# An antibody Fv against a phage baseplate protein

The site on this phage baseplate protein from Spartinivicinus ruber posed a problem of mixed chemistry. Its strands placed leucines and a tyrosine among glutamines, an arginine and a glutamate, beside a helical patch. A binder had to cover nonpolar surface while supplying partners for the polar groups it shielded from water.

Target sequence: MTMQGVDRTTGKTLSGLTQLKSRLQQVLSTPIGARIKRRAFGSRVPDLLGRNVSPEAALKAQVYTLEALINPANGVLDFQCQVCRVTVNSDHTGFAIYLQGLWQDQLITLEFAL

Starting Fv: VH: EVQLVESGGGLVQPGGSLRLSCAASGFTVSSSEMHWVRQAPGKGLEWVGWIKPSQGKTDYADSVKGRFTISADTSKNTAYLQMNSLRAEDTAVYYCARGGAYFDYWGQGTLVTVSS VL: DIQMTQSPSSLSASVGDRVTITCRASQDIGKVLAWYQQKPGKAPKLLIYSADKLQSGVPSRFSGSGSGTDFTLTISSLQPEDFATYYCQQMLLLPFTFGQGTKVEIK

Predicted structure:
């Protein structure tokens, strides 16, 4: 068996999704300007992190996430976002970010914690 | 108020064809993801396929690929499921659902019976 | 395809009981999982999204938990109107597959 109960096509897709998620996690968690050799890389989402994060901040995080997804410096234009929702996480220090969209003609969903 | 209303179900013989409609109100089909889900009598839910009309994208479950076609008419705010080469195992209640944030809105369903 | 397996297939419980339904995914789906309630003759209704987030208008006695491959729907104090069949669904990638369902009957 090439995969543990997963056909080859599903297995390749899941591996590629793991790599996409890793790229997006780095983009969303990296403040713009923090990488000396890649100053345009990252997002403004980290600017909203801290104690007592509010639902208003979650709306801003949604805008900043969408901003990061269209930034060519981030190298994530292969993901065409169709839905972005952000909620405050349970301890009110960060966000849960839900993204759904097209990647390689496949409708996928990704979730992140920041 | 978001509403979805399916219609067009009925009795059809094996090998026949039927077109289902999903009329939407309270949102625009052209900017949405629309999904079809079916449920055989006494059985569970099975995803059938989807359309994103703004991008012309469709996909289908393997069980129906090549026989079913999903389309949309944006002027009527309606999605369609064209079912061809129907088989007895296609007998089910067919639901349409709005995608994008899990399936938060569903229609009432329309019954398709495929029987000799 | 990602397979979703629910347990149990059915259960009977009394009003006020704590009810737990489990769902297992054949692959790691993170938290990209929904729970639906379906009453006889009706369309499914979304209860829980993102594994543990309560949909608007759903009573707080419903909760979800889990991540990866193992997920749980809990009804903290079963009510007569909770007689229904419950389905989990993965939404990580197409096809968006459902569990086979769990029928909850009130004694």
């Amino acid at each position: 068996m090439t995969m543990q109960g997963v056909d080859r096509t599903t297995g390749k897709t899941l591996s590629g999704l793991t790599q996409l998620k890793s790229r997006l996690q780095q983009v969303l968690s990296t403040p713009i300007g923090a990488r000396i050799k890649r100053r345009a890389f990252g997002s403004r989402v980290p600017d909203l992190l801290g104690r007592n994060v509010s639902p208003e901040a979650a709306l801003k995080a949604q805008v900043y996430t969408l901003e990061a997804l269209i930034n060519p410096a981030n190298g994530v234009l292969d993901f065409q976002c169709q839905v972005c929702r952000v909620t405050v996480n349970s301890d009110h220090t960060g966000f849960a970010i839900y993204l759904q969209g097209l990647w390689q003609d496949q409708l996928i969903t990704l979730e992140f914690a920041l | 108020e978001v509403q979805l209303v399916e219609s067009g179900g009925g009795l059809v013989q094996p090998g026949g064809s039927l077109r289902l409609s999903c009329a939407a109100s309270g949102f625009t089909v052209s900017s949405s993801e629309m999904h079809w889900v079916r449920q055989a009598p006494g059985k569970g839910l099975e995803w059938v396929g989807w359309i994103k009309p703004s991008q012309g994208k469709t996909d289908y479950a393997d069980s129906v690929k090549g026989r079913f076609t999903i389309s949309a008419d944006t002027s009527k705010n309606t999605a369609y499921l064209q079912m061809n080469s129907l088989r007895a195992e296609d007998t089910a209640v067919y639901y349409c659902a709005r995608g994008g944030a899990y399936f938060d809105y569903w229609g009432q369903g329309t019954l398709v019976t495929v029987s000799s | 395809d990602i397979q979703m397996t629910q347990s149990p297939s059915s259960l009977s419980a009394s009003v006020g009981d704590r009810v737990t339904i489990t769902c297992r995914a054949s692959q790691d789906i993170g938290k990209v999982l929904a729970w639906y309630q379906q009453k006889p003759g009706k369309a499914p209704k979304l209860l829980i999204y993102s594994a543990d987030k309560l949909q608007s208008g759903v009573p707080s006695r419903f909760s979800g938990s889990g991540s990866g491959t193992d997920f749980t729907l809990t009804i903290s104090s079963l009510q007569p109107e909770d007689f229904a069949t419950y389905y989990c669904q993965q939404m990580l990638l197409l096809p968006f597959t459902f569990g086979q369902g769990t029928k909850v009957e009130i004694k």

Numbering runs sequentially along each chain. Binder residues are marked heavy-chain or light-chain, and unmarked residues belong to the target. All structures and binding effects here were computed, not measured.

## Trial 1: heavy-chain Y102I and light-chain L94H

Heavy-chain Y102I with light-chain L94H gave a large predicted loss of binding relative to the starting design. Heavy-chain Tyr102 had packed against Tyr98 and hydrogen-bonded to Glu111, while light-chain Leu94 lay against Leu107. Isoleucine lacked the ring and hydroxyl, and histidine put polarity beside a leucine. The variant could not be placed reliably.

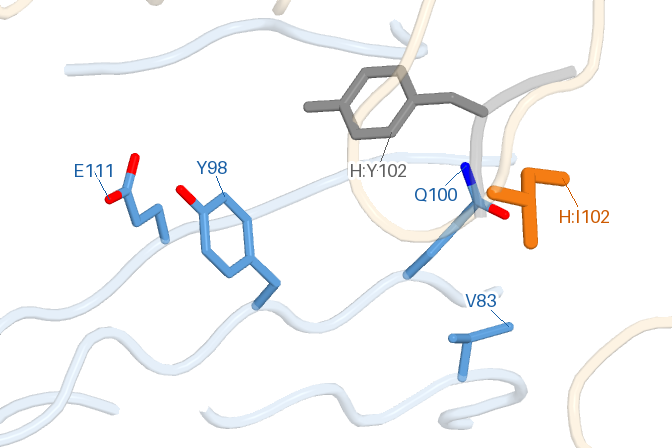
Heavy-chain Y102I near Tyr98 and Glu111, with the old side chain gray, the new one orange and target residues blue. Dashes in these pictures mark polar contacts in a single prediction; the discussion ignores those that don't recur across predictions.

## Trial 2: light-chain V32A and M91L

Light-chain V32A and M91L were predicted to render the binder far less potent. Light-chain Val32 had rested on Thr109 and Glu111, which alanine would cover less fully. Light-chain Met91 bonded to Thr109 through backbone, which branching might have disturbed. No dependable complex emerged to test either idea.

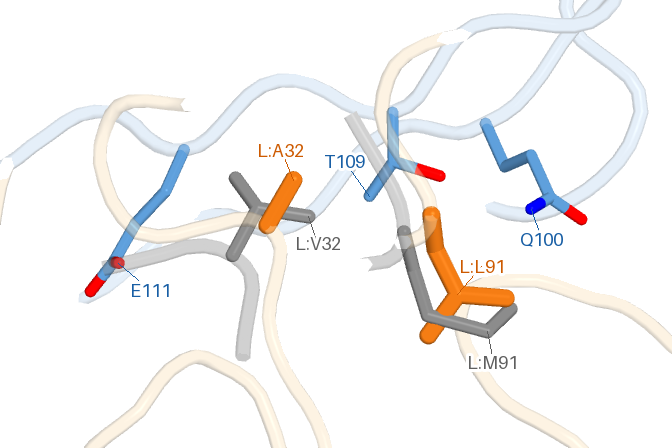
Light-chain V32A and M91L near Gln100, Thr109 and Glu111.

## Trial 3: heavy-chain K57Y and G100R

With heavy-chain K57Y and G100R, computed affinity was far lower, and the binding orientation became uncertain. Tyrosine could not keep the salt bridge from heavy-chain Lys57 to Asp105. Heavy-chain Gly100, in CDR-H3, had grazed Val83, Tyr98 and Gln100, perhaps leaving no room for arginine.

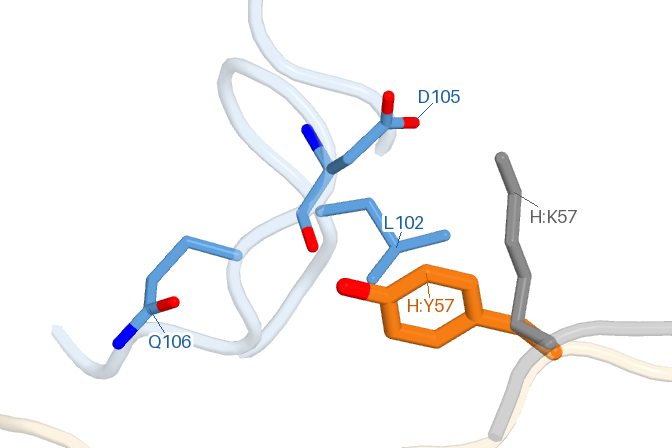
Heavy-chain K57Y, laid onto the earlier pose, near Leu102, Asp105 and Gln106.

## Trial 4: heavy-chain S32Y and E33Q

Modelled engagement of the target intensified with heavy-chain S32Y and E33Q, and this variant became the running best. In CDR-H1, heavy-chain Gln33 kept the glutamate's packing on Leu107 and added hydrogen bonds to Gln82 and Gln100. A neutral amide, able both to donate and to accept, plausibly suited these glutamines better. Heavy-chain Trp50 also gained contact with Gln82. Neither residue at heavy-chain position 32 touched the target steadily, and the replacements were not tested apart.

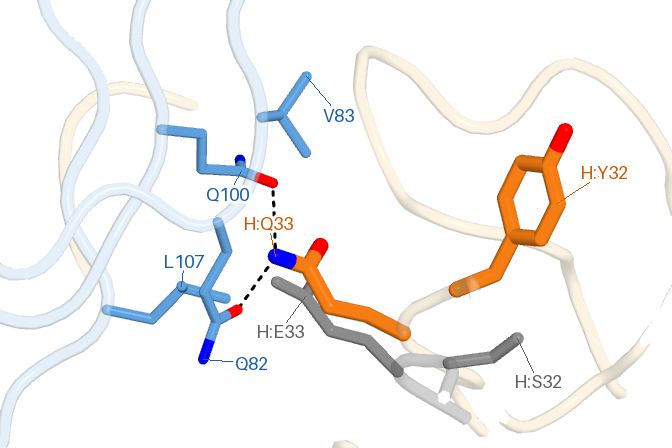
Heavy-chain S32Y and E33Q near Gln82, Gln100 and Leu107.

## Trial 5: heavy-chain Y102L and light-chain L92D

All told, the variant with heavy-chain Y102L and light-chain L92D was expected to bind far more weakly, and its placement was unresolved. Heavy-chain position 102 lost its ring beside Tyr98. Light-chain Leu92 had nestled against the helical Leu14 and Leu17, where a carboxylate would probably be costly to bury.

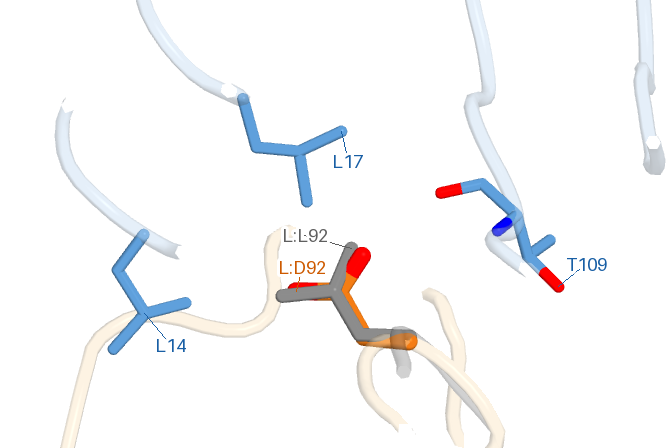
Light-chain L92D, laid onto the earlier pose, near Leu14, Leu17 and Thr109.

## Trial 6: heavy-chain W50T and Y102W

For heavy-chain W50T with Y102W, the computed result was a large loss, with no trustworthy binding arrangement. Heavy-chain Trp50 in CDR-H2 had spanned Gln82, Leu102 and Leu107, a surface too broad for threonine. Tryptophan at heavy-chain position 102 simultaneously brought a larger ring toward Tyr98.

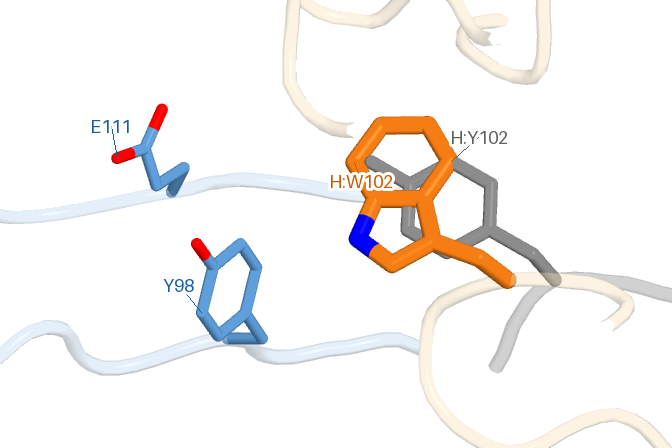
Heavy-chain Y102W near Tyr98 and Glu111.

## Trial 7: light-chain S50K and M91E

Light-chain S50K and M91E left the binder far less potent in the prediction, without a settled position on the target. Light-chain Ser50 had hydrogen-bonded to Glu111, and lysine, though complementary in charge, may have been too long. Glutamate at light-chain position 91 risked burying a charge beside the backbone bond to Thr109.

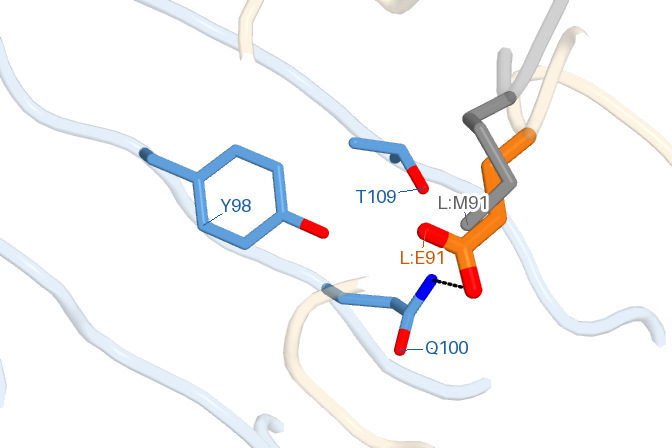
Light-chain M91E near Tyr98, Gln100 and Thr109.

## Trial 8: light-chain D28Y and L94M

Predicted affinity for light-chain D28Y with L94M fell far below the running best. Light-chain Asp28 had only brushed Leu14, and methionine could in principle have preserved the packing of light-chain Leu94 on Leu107. No reliable complex was obtained, and the earlier contacts did not explain the loss.

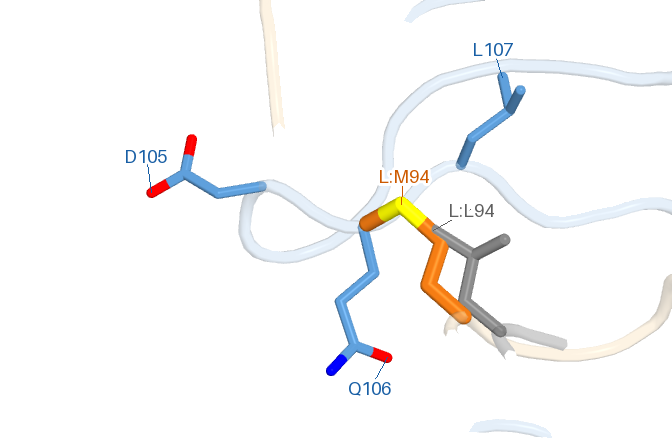
Light-chain L94M near Asp105, Gln106 and Leu107.

## Trial 9: heavy-chain Y102F and light-chain D28Y

Computed engagement waned sharply with heavy-chain Y102F and light-chain D28Y, leaving the orientation in doubt. Phenylalanine retained a ring for Tyr98 and removed only the hydroxyl. Because light-chain D28Y had also accompanied the preceding loss, the hydroxyl could not be singled out.

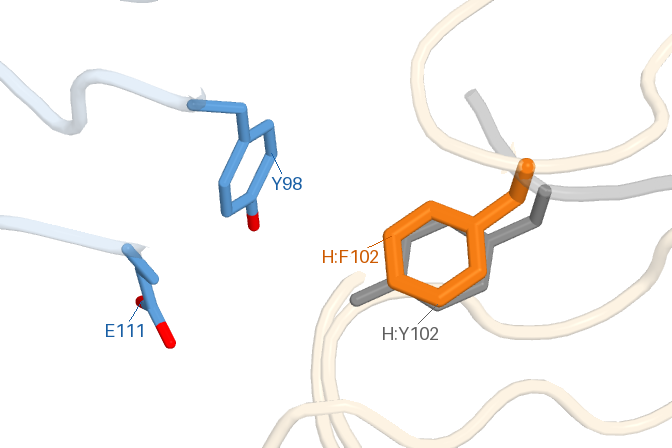
Heavy-chain Y102F near Tyr98 and Glu111.

## Trial 10: heavy-chain A101P and light-chain V32L

The variant carrying heavy-chain A101P and light-chain V32L was predicted to bind much more weakly and could not be positioned with confidence. Proline would constrain CDR-H3 where heavy-chain Ala101 skimmed the strands. Leucine may have crowded Thr109 and Glu111, although neither the smaller nor the larger substitute for light-chain Val32 was tested alone.

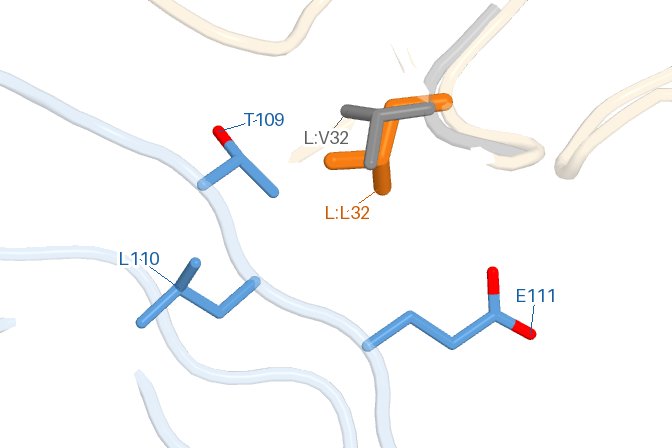
Light-chain V32L near Thr109, Leu110 and Glu111.

## Trial 11: heavy-chain G99D and light-chain L94T

Heavy-chain G99D with light-chain L94T produced a predicted gain and became the running best. Where glycine had made no steady contact, heavy-chain Asp99 hydrogen-bonded to Tyr98 and Gln100, both able to donate to a carboxylate. Light-chain Thr94 kept the backbone bond to Gln106 and the packing on Leu107, adding a backbone-to-backbone bond with the latter. Threonine's preference for extended conformations may have helped. Together, the new bonds apparently outweighed losses that included the salt bridge from heavy-chain Lys57 to Asp105.

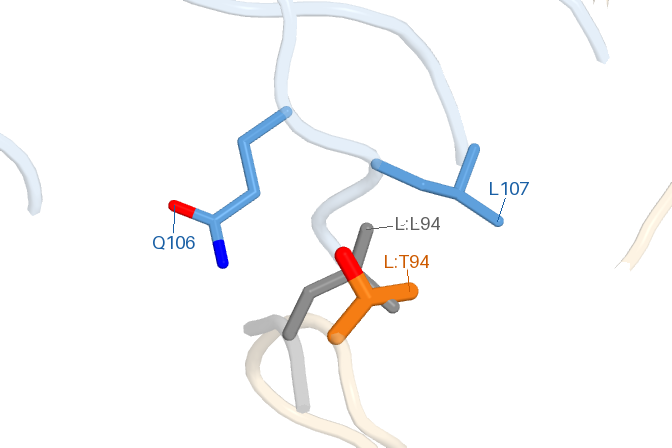
Light-chain L94T near Gln106 and Leu107.

## Trial 12: heavy-chain K52F and A101M

Heavy-chain K52F and A101M rendered the binder more potent in the model, and both were carried forward. Heavy-chain Phe52 packed on Gln82 as lysine had, but without a charge to desolvate. Heavy-chain Met101 reached Arg85 as well as Tyr98, whereas alanine had packed only on the tyrosine. Either replacement could have helped by extending nonpolar cover over the strands.

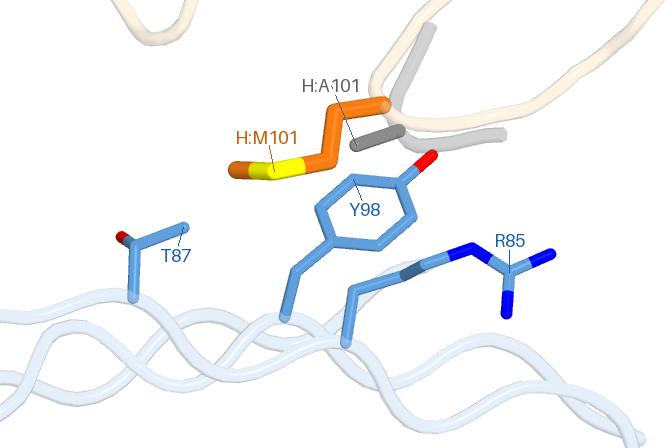
Heavy-chain A101M near Arg85, Thr87 and Tyr98.

## Trial 13: heavy-chain Q55E and Y102W

With heavy-chain Q55E and Y102W, expected affinity was lower than for the running best. Heavy-chain Glu55 preserved the hydrogen bond to Gln82. Heavy-chain Trp102 still packed on Tyr98 but lost the tyrosine's backbone bond to it and all contact with Glu111. Heavy-chain Asp99 also lost its bond to Tyr98. Extra packing by heavy-chain Met101 apparently did not compensate.

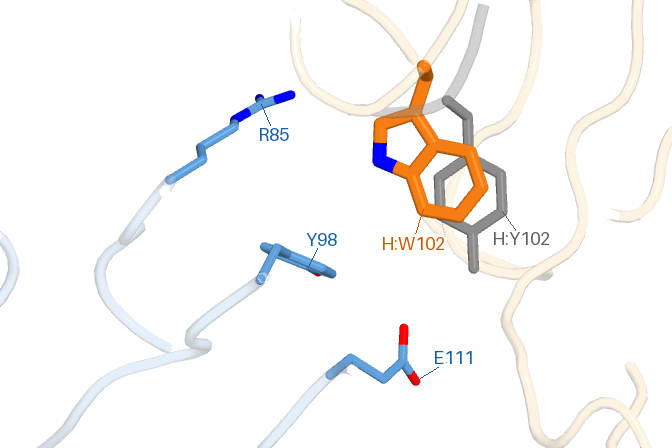
Heavy-chain Y102W near Arg85, Tyr98 and Glu111.

## Trial 14: heavy-chain F52I and Q55P

Predicted engagement waned with heavy-chain F52I and Q55P. Heavy-chain Ile52 touched Leu102 as well as Gln82, but proline abandoned the hydrogen bond from heavy-chain Gln55 to Gln82, and heavy-chain Gln33 lost its bond there too. Although the salt bridge to Asp105 returned, leaving Gln82 without those partners probably cost more.

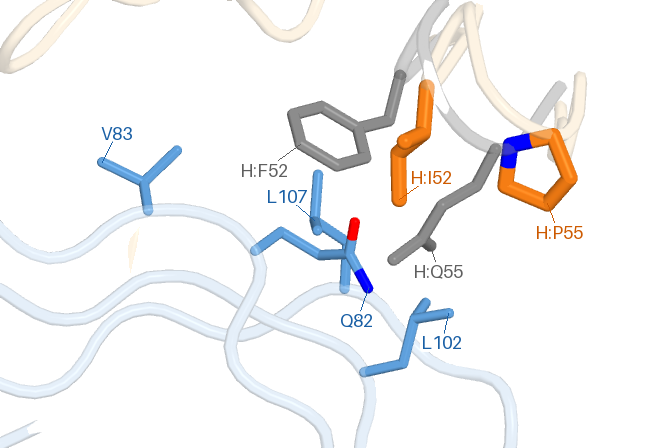
Heavy-chain F52I and Q55P near Gln82, Leu102 and Leu107.

## Trial 15: heavy-chain F52H and light-chain F96L

Overall, the variant with heavy-chain F52H and light-chain F96L bound far more weakly in the calculation. Heavy-chain His52 still packed on Gln82, but light-chain Leu96 no longer reached Leu107, and heavy-chain Tyr102 lost its backbone bond to Tyr98. Uncovering Leu107 was a plausible cause, though histidine's polarity may have contributed.

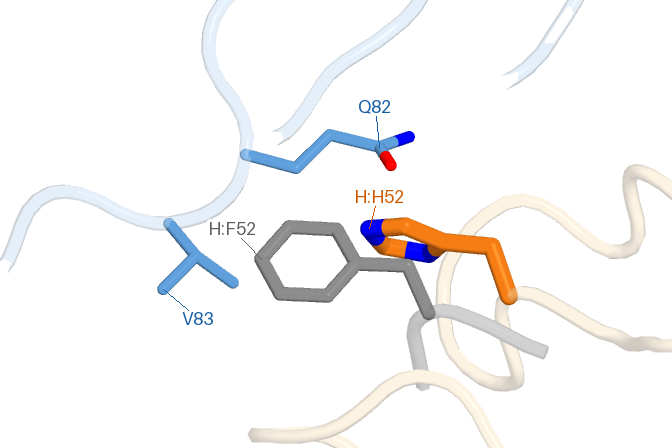
Heavy-chain F52H near Gln82 and Val83.

## Trial 16: heavy-chain Y32Q and G100F

The modelled result for heavy-chain Y32Q with G100F was a large loss, and the binder adopted a different orientation. Heavy-chain Tyr32 had by then come to pack on Arg85, whereas glutamine merely grazed Gln4 and Glu111. Heavy-chain Phe100 lay against Gly5 and Thr109, away from the glycine's neighbors. As with arginine earlier, bulk may not have fitted the original site.

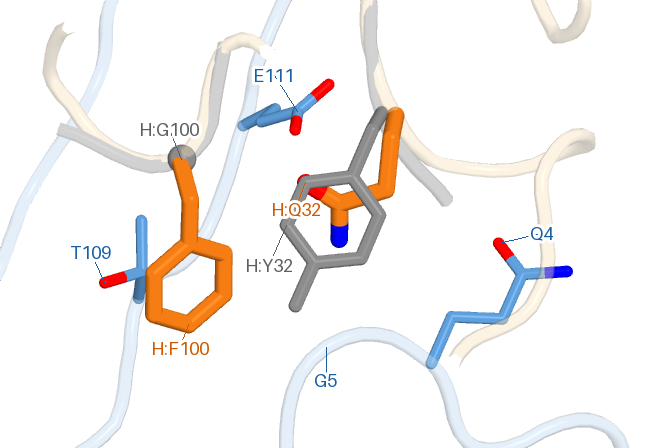
Heavy-chain Y32Q and G100F near Gln4, Gly5, Thr109 and Glu111, with the old binder laid onto the new pose.

## Trial 17: heavy-chain F52M and D99E

Heavy-chain F52M and D99E were predicted to make the binder far less potent. Heavy-chain Glu99 kept the bonds to Tyr98 and Gln100, and heavy-chain Met52 packed on Gln82 and Leu102. However, heavy-chain Tyr32 left Arg85, and heavy-chain Gln33 lost its bond to Gln82 and its packing on Gln100. The same losses had accompanied heavy-chain F52I, suggesting that the ring helped position CDR-H1, though the longer acid could also have interfered.

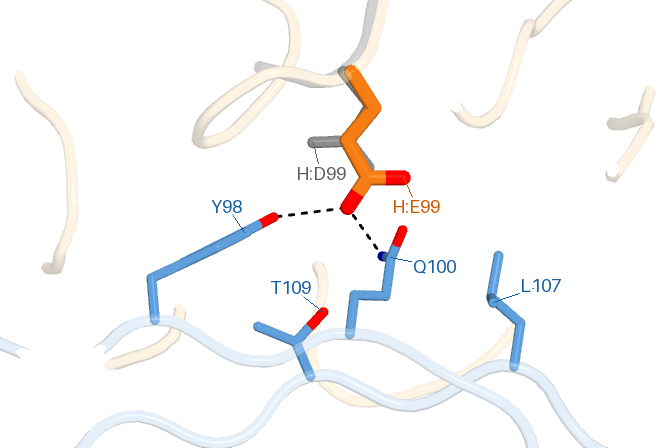
Heavy-chain D99E near Tyr98, Gln100, Leu107 and Thr109.

## Trial 18: heavy-chain Y32F and Y102R

Computed affinity was lower with heavy-chain Y32F and Y102R. Heavy-chain Phe32 scarcely reached Arg85. Heavy-chain Arg102 formed no steady contact despite its potential attraction to Glu111, forfeiting the tyrosine's packing and hydrogen bonds, and heavy-chain Asp99 lost its bond to Tyr98. Opposite charge alone seemed a poor substitute for fit.

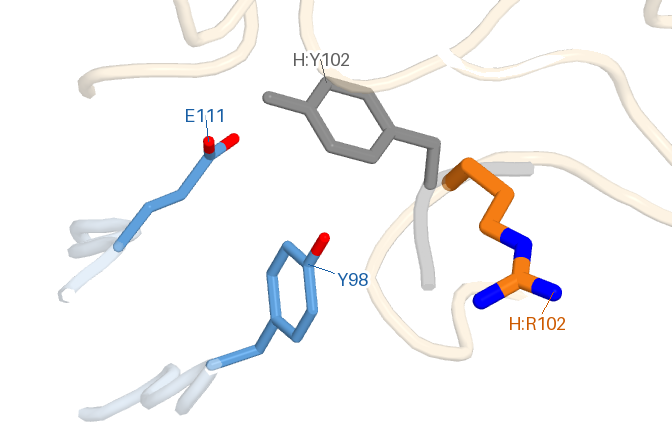
Heavy-chain Y32F and Y102R's arginine site, shown as a close-up of Y102R near Tyr98 and Glu111.

## What the target asked of a binder

The best design came from trial 12 and carried heavy-chain S32Y, E33Q, K52F, G99D and A101M with light-chain L94T. It was predicted to bind far better than the start, through a confidently modelled interface.

Final Fv: VH: EVQLVESGGGLVQPGGSLRLSCAASGFTVSSYQMHWVRQAPGKGLEWVGWIFPSQGKTDYADSVKGRFTISADTSKNTAYLQMNSLRAEDTAVYYCARDGMYFDYWGQGTLVTVSS VL: DIQMTQSPSSLSASVGDRVTITCRASQDIGKVLAWYQQKPGKAPKLLIYSADKLQSGVPSRFSGSGSGTDFTLTISSLQPEDFATYYCQQMLLTPFTFGQGTKVEIK

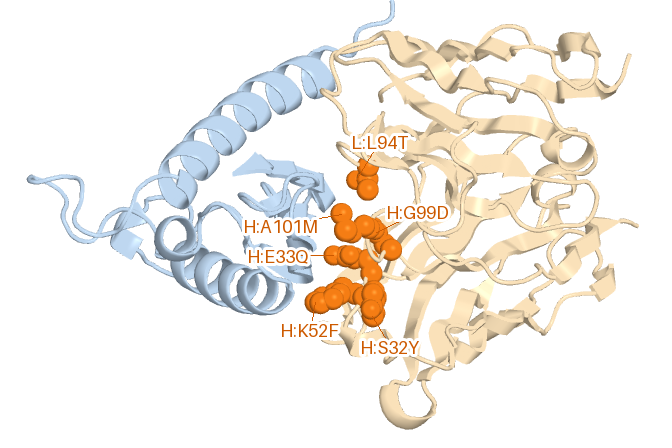
The final complex, with the target pale blue, the binder pale orange and the replaced side chains as orange spheres.

The predictions favored precisely placed hydrogen-bond partners: heavy-chain Gln33 and Gln55 for Gln82, heavy-chain Gln33 and Asp99 for Gln100, and light-chain Ser50 for Glu111. Heavy-chain Tyr102 served both Tyr98 and Glu111, and every variant replacing it fared worse. Light-chain Met91, Leu92 and Thr94 secured Gln106, Leu107 and Thr109 through backbone bonds.

Around these bonds, the models favored aromatic or nonpolar cover: heavy-chain Trp50 and light-chain Phe96 over Leu107, heavy-chain Phe52 over Gln82, heavy-chain Tyr32 and Met101 over Arg85, light-chain Val32 against Thr109, and light-chain Leu92 against the helical leucines. They argued against bulk at heavy-chain position 100, shrinking the rings around Leu107, and new charges at light-chain positions 50, 91 and 92. Since replacements always came in pairs, each of these preferences remained an inference.